Minibinder variants against a Chloroflexota transposase family protein

The target was a transposase family protein from Chloroflexota, possibly a single domain of it.

Target sequence: MMAMERSPFLPLPEGMVIGQVEITAAQLTVEVISTQPFARCPTCGSSSDHVHCQYQRTVYDVPCGGRSVVLQLRVRKFACWTATCPRKVFAERLPELVQPWARVSNRLLEEVKALGLAATASVSERLAPRLGMQVKASTHLALPACHPFPS

Starting binder sequence: ETISANIFHGDQAERAKGDDTVKEVRSIEGIEITILSDNIAEATYNGRTAVFKLNDPNMSDEKFSKYAKPFIEIFRYLFLRQ

Every structure and every verdict on binding here came from computation, with no experimental measurement behind it.

The first variant made three binder edits: Phe71→Tyr, Arg76→Phe and Gln82→Lys. Phe71 had rested on target Ile23, Arg76 had grazed target Phe9, and Gln82 had touched target Ser7 and hydrogen-bonded to the backbone of target Glu5. The result was a large predicted loss, and the starting design remained the running best. The variant could not be placed reliably on the target, and no single edit could be blamed.

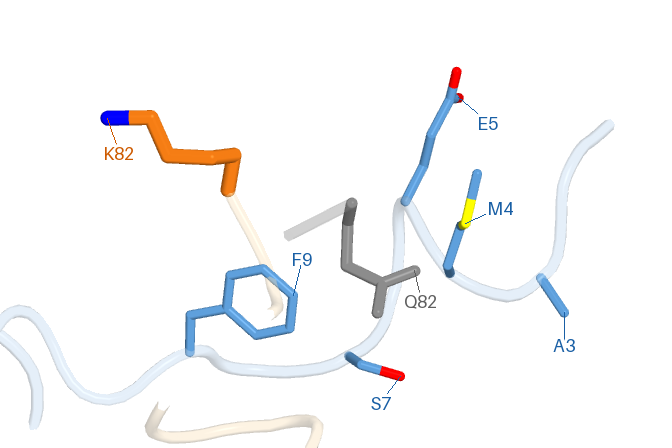
Gln82→Lys overlaid on the earlier pose near target Glu5, Ser7 and Phe9, with the old side chain gray, the new one orange and target residues blue. In every panel, a dashed line is a polar contact in that particular model; some don't hold up in repeat predictions, and the text doesn't count them.

Next came Tyr45→Asn and Asn55→Thr. Tyr45, in the binder's fourth strand, had no lasting target contact, while loop residue Asn55 had hydrogen-bonded to target Gln20. The score stayed about level, and neither edit was kept. Neither new residue engaged the target, which suggested that the bond to Gln20 was dispensable.

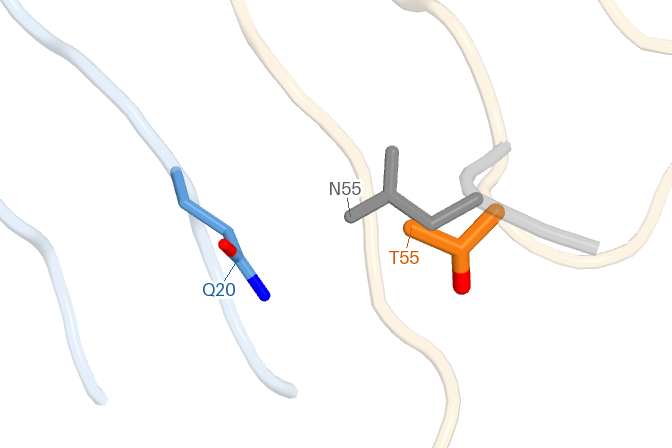
Asn55→Thr beside target Gln20.

Ile3→Asn changed a residue in the binder's first strand whose backbone had hydrogen-bonded to that of target Ile23. This variant was far inferior by the score and was discarded. No dependable binding pose emerged. Asparagine can make the same backbone bond, so the side chain probably mattered: a hydrophobic one may shield and steady the paired strands.

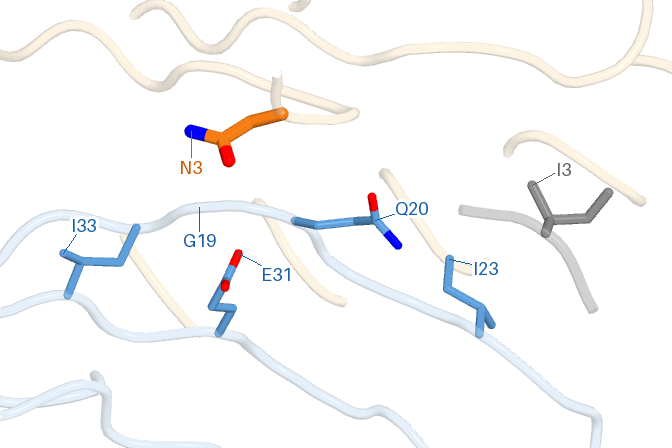
Ile3→Asn overlaid on the earlier pose, with target Gln20, Ile23 and Glu31.

Ala5→Ile, Glu73→Asp and Phe79→Pro were tried together. Ala5 had shared a backbone hydrogen bond with target Val21. In the binder's second helix, Glu73 had formed a salt bridge with target Arg67, and Phe79 had brushed target Ile18. The prediction hardly moved, so the running best stood. In a shifted pose, Ile5 kept the bond and packed against Val21, Asp73 met target Gly65, and Pro79 met target Leu12. These contacts may have offset losing the salt bridge and binder Phe71's contact with target Ile23.

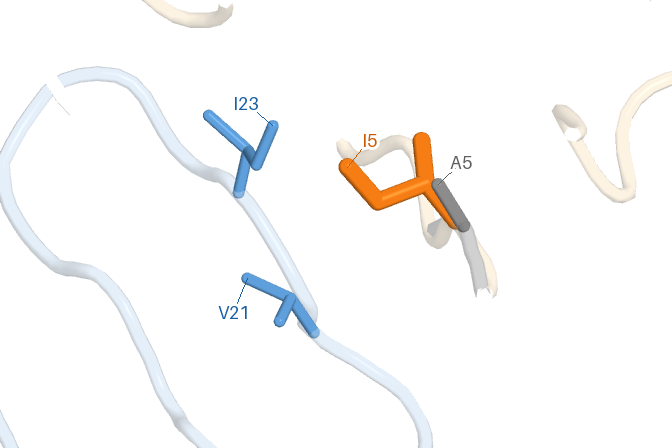
Ala5→Ile with target Val21 and Ile23.

Another variant combined Ile7→Met, Glu73→Lys and Leu80→Ile. Ile7, in the first strand, had leaned on target Val21, Glu73 had paired with target Arg67, and loop residue Leu80 had just reached target Phe9. A large predicted loss ruled it out, and its placement was uncertain. Lysine near Arg67 could have turned attraction into repulsion, though that edit was not isolated.

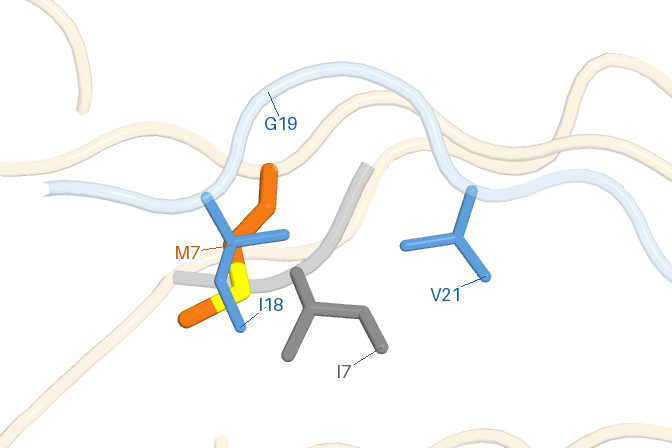
Ile7→Met with target Ile18, Gly19 and Val21.

Glu1→Phe, Ala5→Lys and Arg76→Glu followed. Glu1, at the binder's tip, had lightly touched target Ile23 and Thr24, Ala5 had bonded to the backbone of target Val21, and Arg76 had skimmed target Phe9. The variant was inferior by the score and was dropped. It had no convincing pose. A charge at position 5 may have suited the hydrophobic Val21 poorly, but the other edits could also have been responsible.

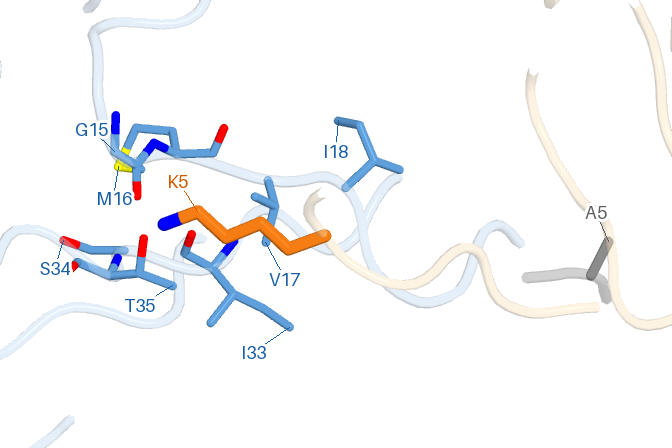
Ala5→Lys overlaid on the earlier pose, with target Val17, Ile18 and Ile33.

Leu78→Ile altered a second-helix residue that had nestled against target Leu10, Ile18 and Val30. It scored about the same and was not adopted. The pose shifted, and Ile78 retained only Ile18. Binder Pro70 gained target Arg67, and contact with target Cys64 passed from binder Tyr77 to Glu73. The helix seemed to accommodate the different branching by resettling.

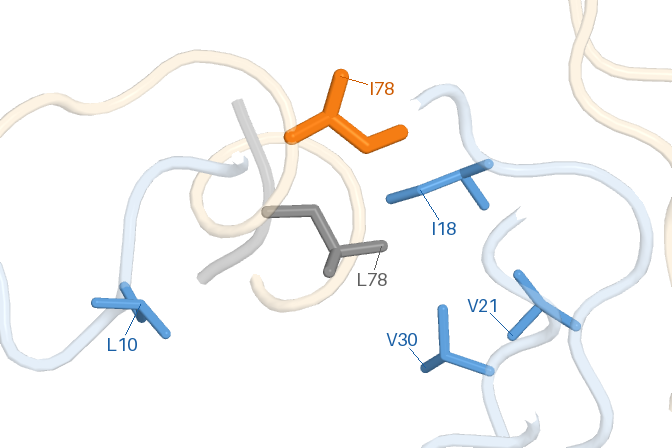
Leu78→Ile with target Leu10, Ile18, Val21 and Val30.

Thr2→Ser removed a methyl group from a loop residue that had lain against target Glu22 and Thr24. There was no clear predicted gain or loss, and threonine stayed. Ser2 still touched Glu22 and added a hydrogen bond to it, perhaps a fair exchange for the Thr24 contact.

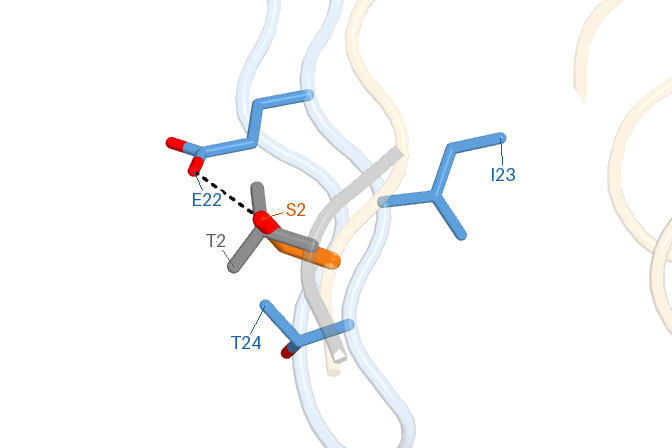
Thr2→Ser with target Glu22, Ile23 and Thr24.

Ile74→Ser and Tyr77→Gln both fell in the second helix. Ile74 had packed against target Val21, Ile23 and Leu28. Tyr77 had contacted target Pro8, Val62, Cys64, Val69 and Arg107, with hydrogen bonds to Asp61 and the backbones of Leu10 and Val62. The pair was far inferior by the score and was rejected. No reliable complex was modelled, probably because smaller polar side chains could not cover this largely hydrophobic surface. The two edits' shares were not separated.

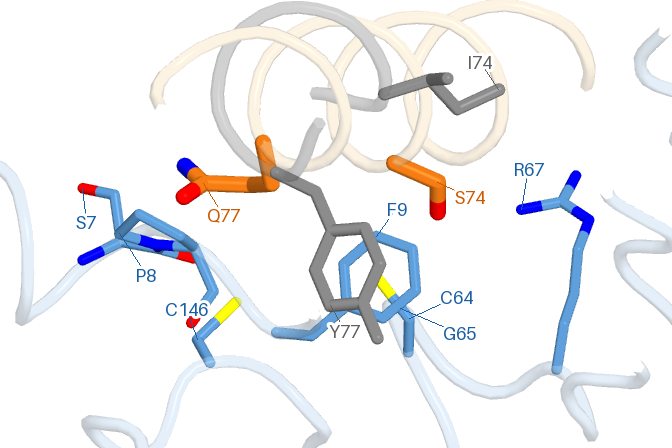
Ile74→Ser and Tyr77→Gln with target Pro8, Phe9, Cys64 and Arg67.

Phe71→Met replaced the second-helix ring that had rested on target Ile23. This brought a predicted gain, and the variant became the running best. Met71 made no steady target contact, so the contacts did not explain the result. A flexible side chain may simply have let the helix settle more easily.

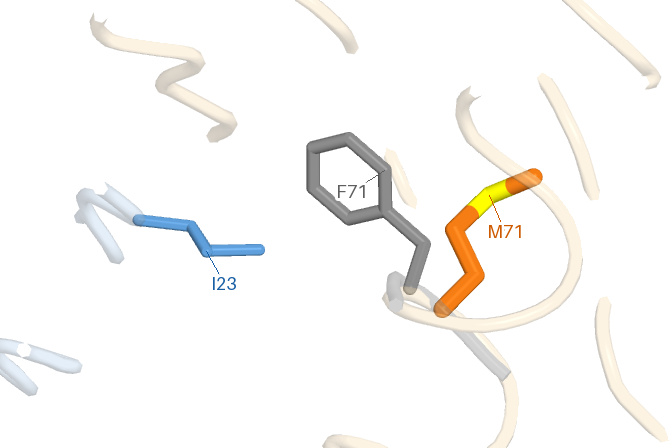
Phe71→Met near target Ile23.

On that background, Ile74→Phe enlarged the residue that had sat against target Val21, Ile23 and Leu28. The outcome was a predicted loss, and Ile74 was retained. The ring reached target Leu28, Val30, Cys64 and Val69 in a shifted pose. Binder His9, Pro70 and Leu78 picked up contacts, but Tyr77 lost its packing with target Leu10 and Val69 and its hydrogen bond to Asp61. Phenylalanine appeared to compete for the tyrosine's space.

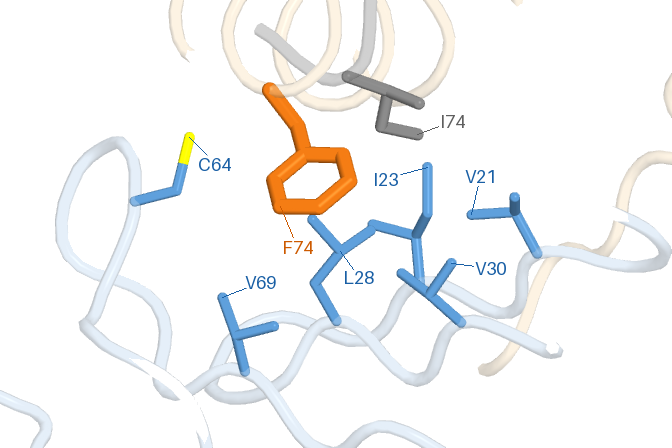
Ile74→Phe with target Leu28, Val30, Cys64 and Val69.

Ile3→Glu returned to the strand position whose backbone had paired with target Ile23. The predicted loss was large, and the running best was unchanged. As with asparagine, no trustworthy pose was found. Since neutral and charged replacements fared alike, lost hydrophobic character was a likelier cause than charge alone.

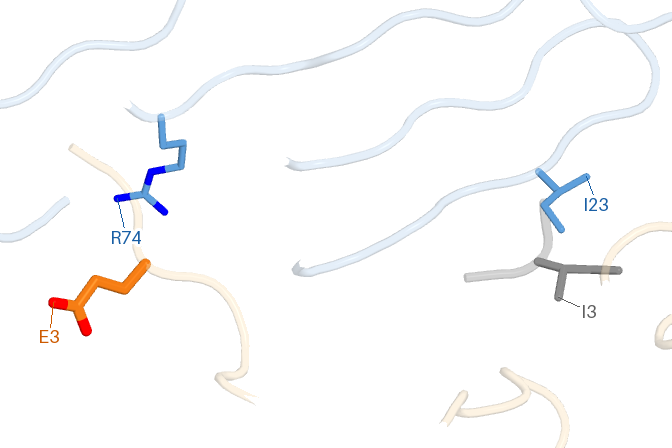
Ile3→Glu overlaid on the earlier pose, with target Ile23 and Arg74.

Ile3→Leu came with Ala43→Val and Glu73→Asp. Ile3 had held the backbone bond to target Ile23, and Ala43, in the fourth strand, had no persistent target contact. Glu73 by then only grazed target Cys64, Gly65 and Arg67. The variant was superior by the score, and all three edits were carried forward. Leu3 kept the bond and also packed against Ile23, while Val43 stayed unengaged and Asp73 remained marginal. Leucine's packing was a plausible cause, although no variant tested it alone.

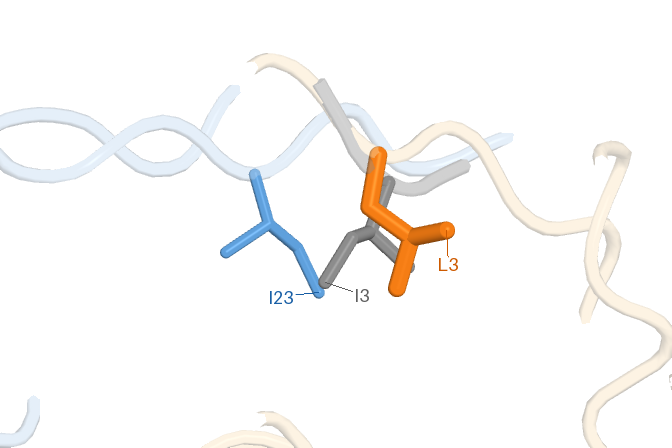
Ile3→Leu beside target Ile23.

Ile74→Val shortened a side chain that now contacted target Ile23 and Leu28. The variant roughly tied with the running best and was not kept. Val74 held only Ile23, suggesting that a modest aliphatic residue sufficed here even without reaching Leu28.

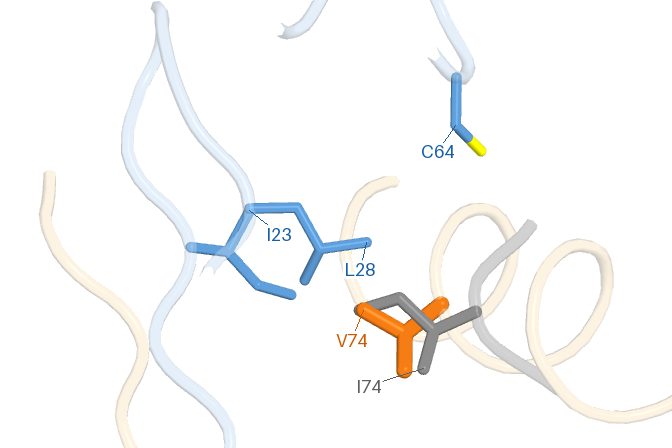
Ile74→Val with target Ile23, Leu28 and Cys64.

Ser4→Arg and Pro70→Tyr edited the first strand and second helix, respectively. Ser4 had made only glancing contact with target Gln20, Val21 and Glu22, and Pro70 had lain against target Ile23 and Arg67. A predicted gain made this the running best. Arg4 formed a salt bridge with Glu22. Tyr70 kept proline's partners, added target Thr24 and hydrogen-bonded to the backbone of target Ala25. Binder Asp73 and Leu78 gained target Arg67 and Val30, respectively, while Ile74 lost target Leu28. Charge pairing, the ring's longer reach or both could have helped.

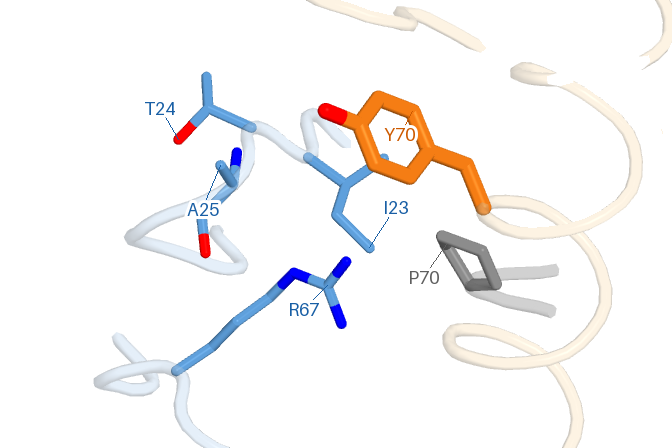
Pro70→Tyr with target Ile23, Thr24, Ala25 and Arg67.

Leu3→Ile was paired with Tyr77→Phe. Leu3 had bonded to and packed against target Ile23. Tyr77 had sat among target Leu10, Leu28, Val30, Cys64 and Val69, hydrogen-bonding to Asp61 and, backbone to backbone, to Leu10. The variant proved inferior by the score and was set aside. Ile3 matched leucine's contacts, whereas Phe77 kept the packing but lost both hydrogen bonds. That pointed to the missing hydroxyl, which can bond to Asp61, without excluding an effect from position 3.

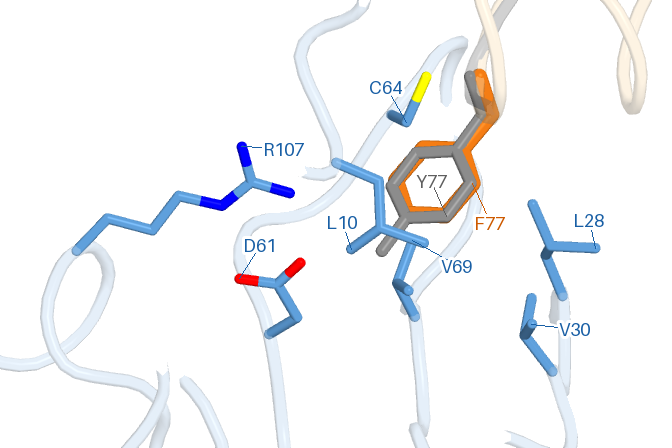
Tyr77→Phe with target Leu10, Leu28, Val30, Asp61, Cys64 and Val69.

The overall best design carried Ile3→Leu, Ser4→Arg, Ala43→Val, Pro70→Tyr, Phe71→Met and Glu73→Asp. It was far superior to the start by the score, and its interface was predicted with confidence.

Final binder sequence: ETLRANIFHGDQAERAKGDDTVKEVRSIEGIEITILSDNIAEVTYNGRTAVFKLNDPNMSDEKFSKYAKYMIDIFRYLFLRQ

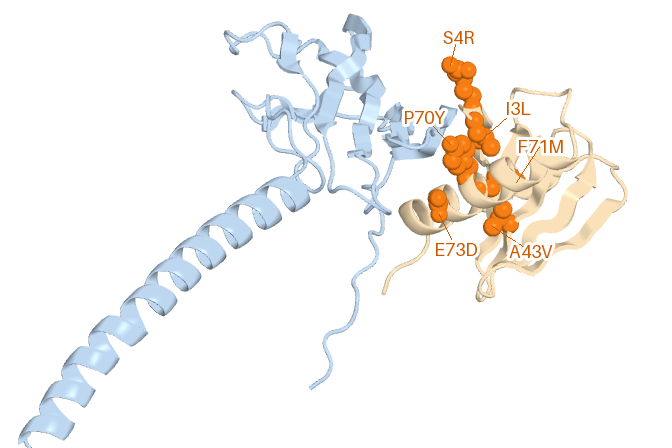
The whole final complex, with the target pale blue, the binder pale orange and side chains that differ from the start as orange spheres.

The predictions favored a binder that met this target with a strand and a helix. On the strand, positions 3 and 5 paired with the backbones of target Ile23 and Val21, and Ile7 covered target Ile18 and Val21. Position 3 needed a hydrophobic side chain such as leucine or isoleucine. On the helix, the preference was for tyrosine at 77, combining hydrophobic packing with a bond to target Asp61, flanked by isoleucine or valine at 74 and leucine or isoleucine at 78. Methionine was preferred to phenylalanine at 71, and an acidic residue at 73 complemented target Arg67. Arg4, facing target Glu22, and Tyr70, reaching target Ala25, were favored as a pair.

The predictions argued against asparagine or glutamate at 3 and a bulky ring at 74. Less certainly, because those edits came in groups, they also disfavored lysine at 5 or 73, smaller polar residues at 74 and 77, and removal of the Tyr77 hydroxyl.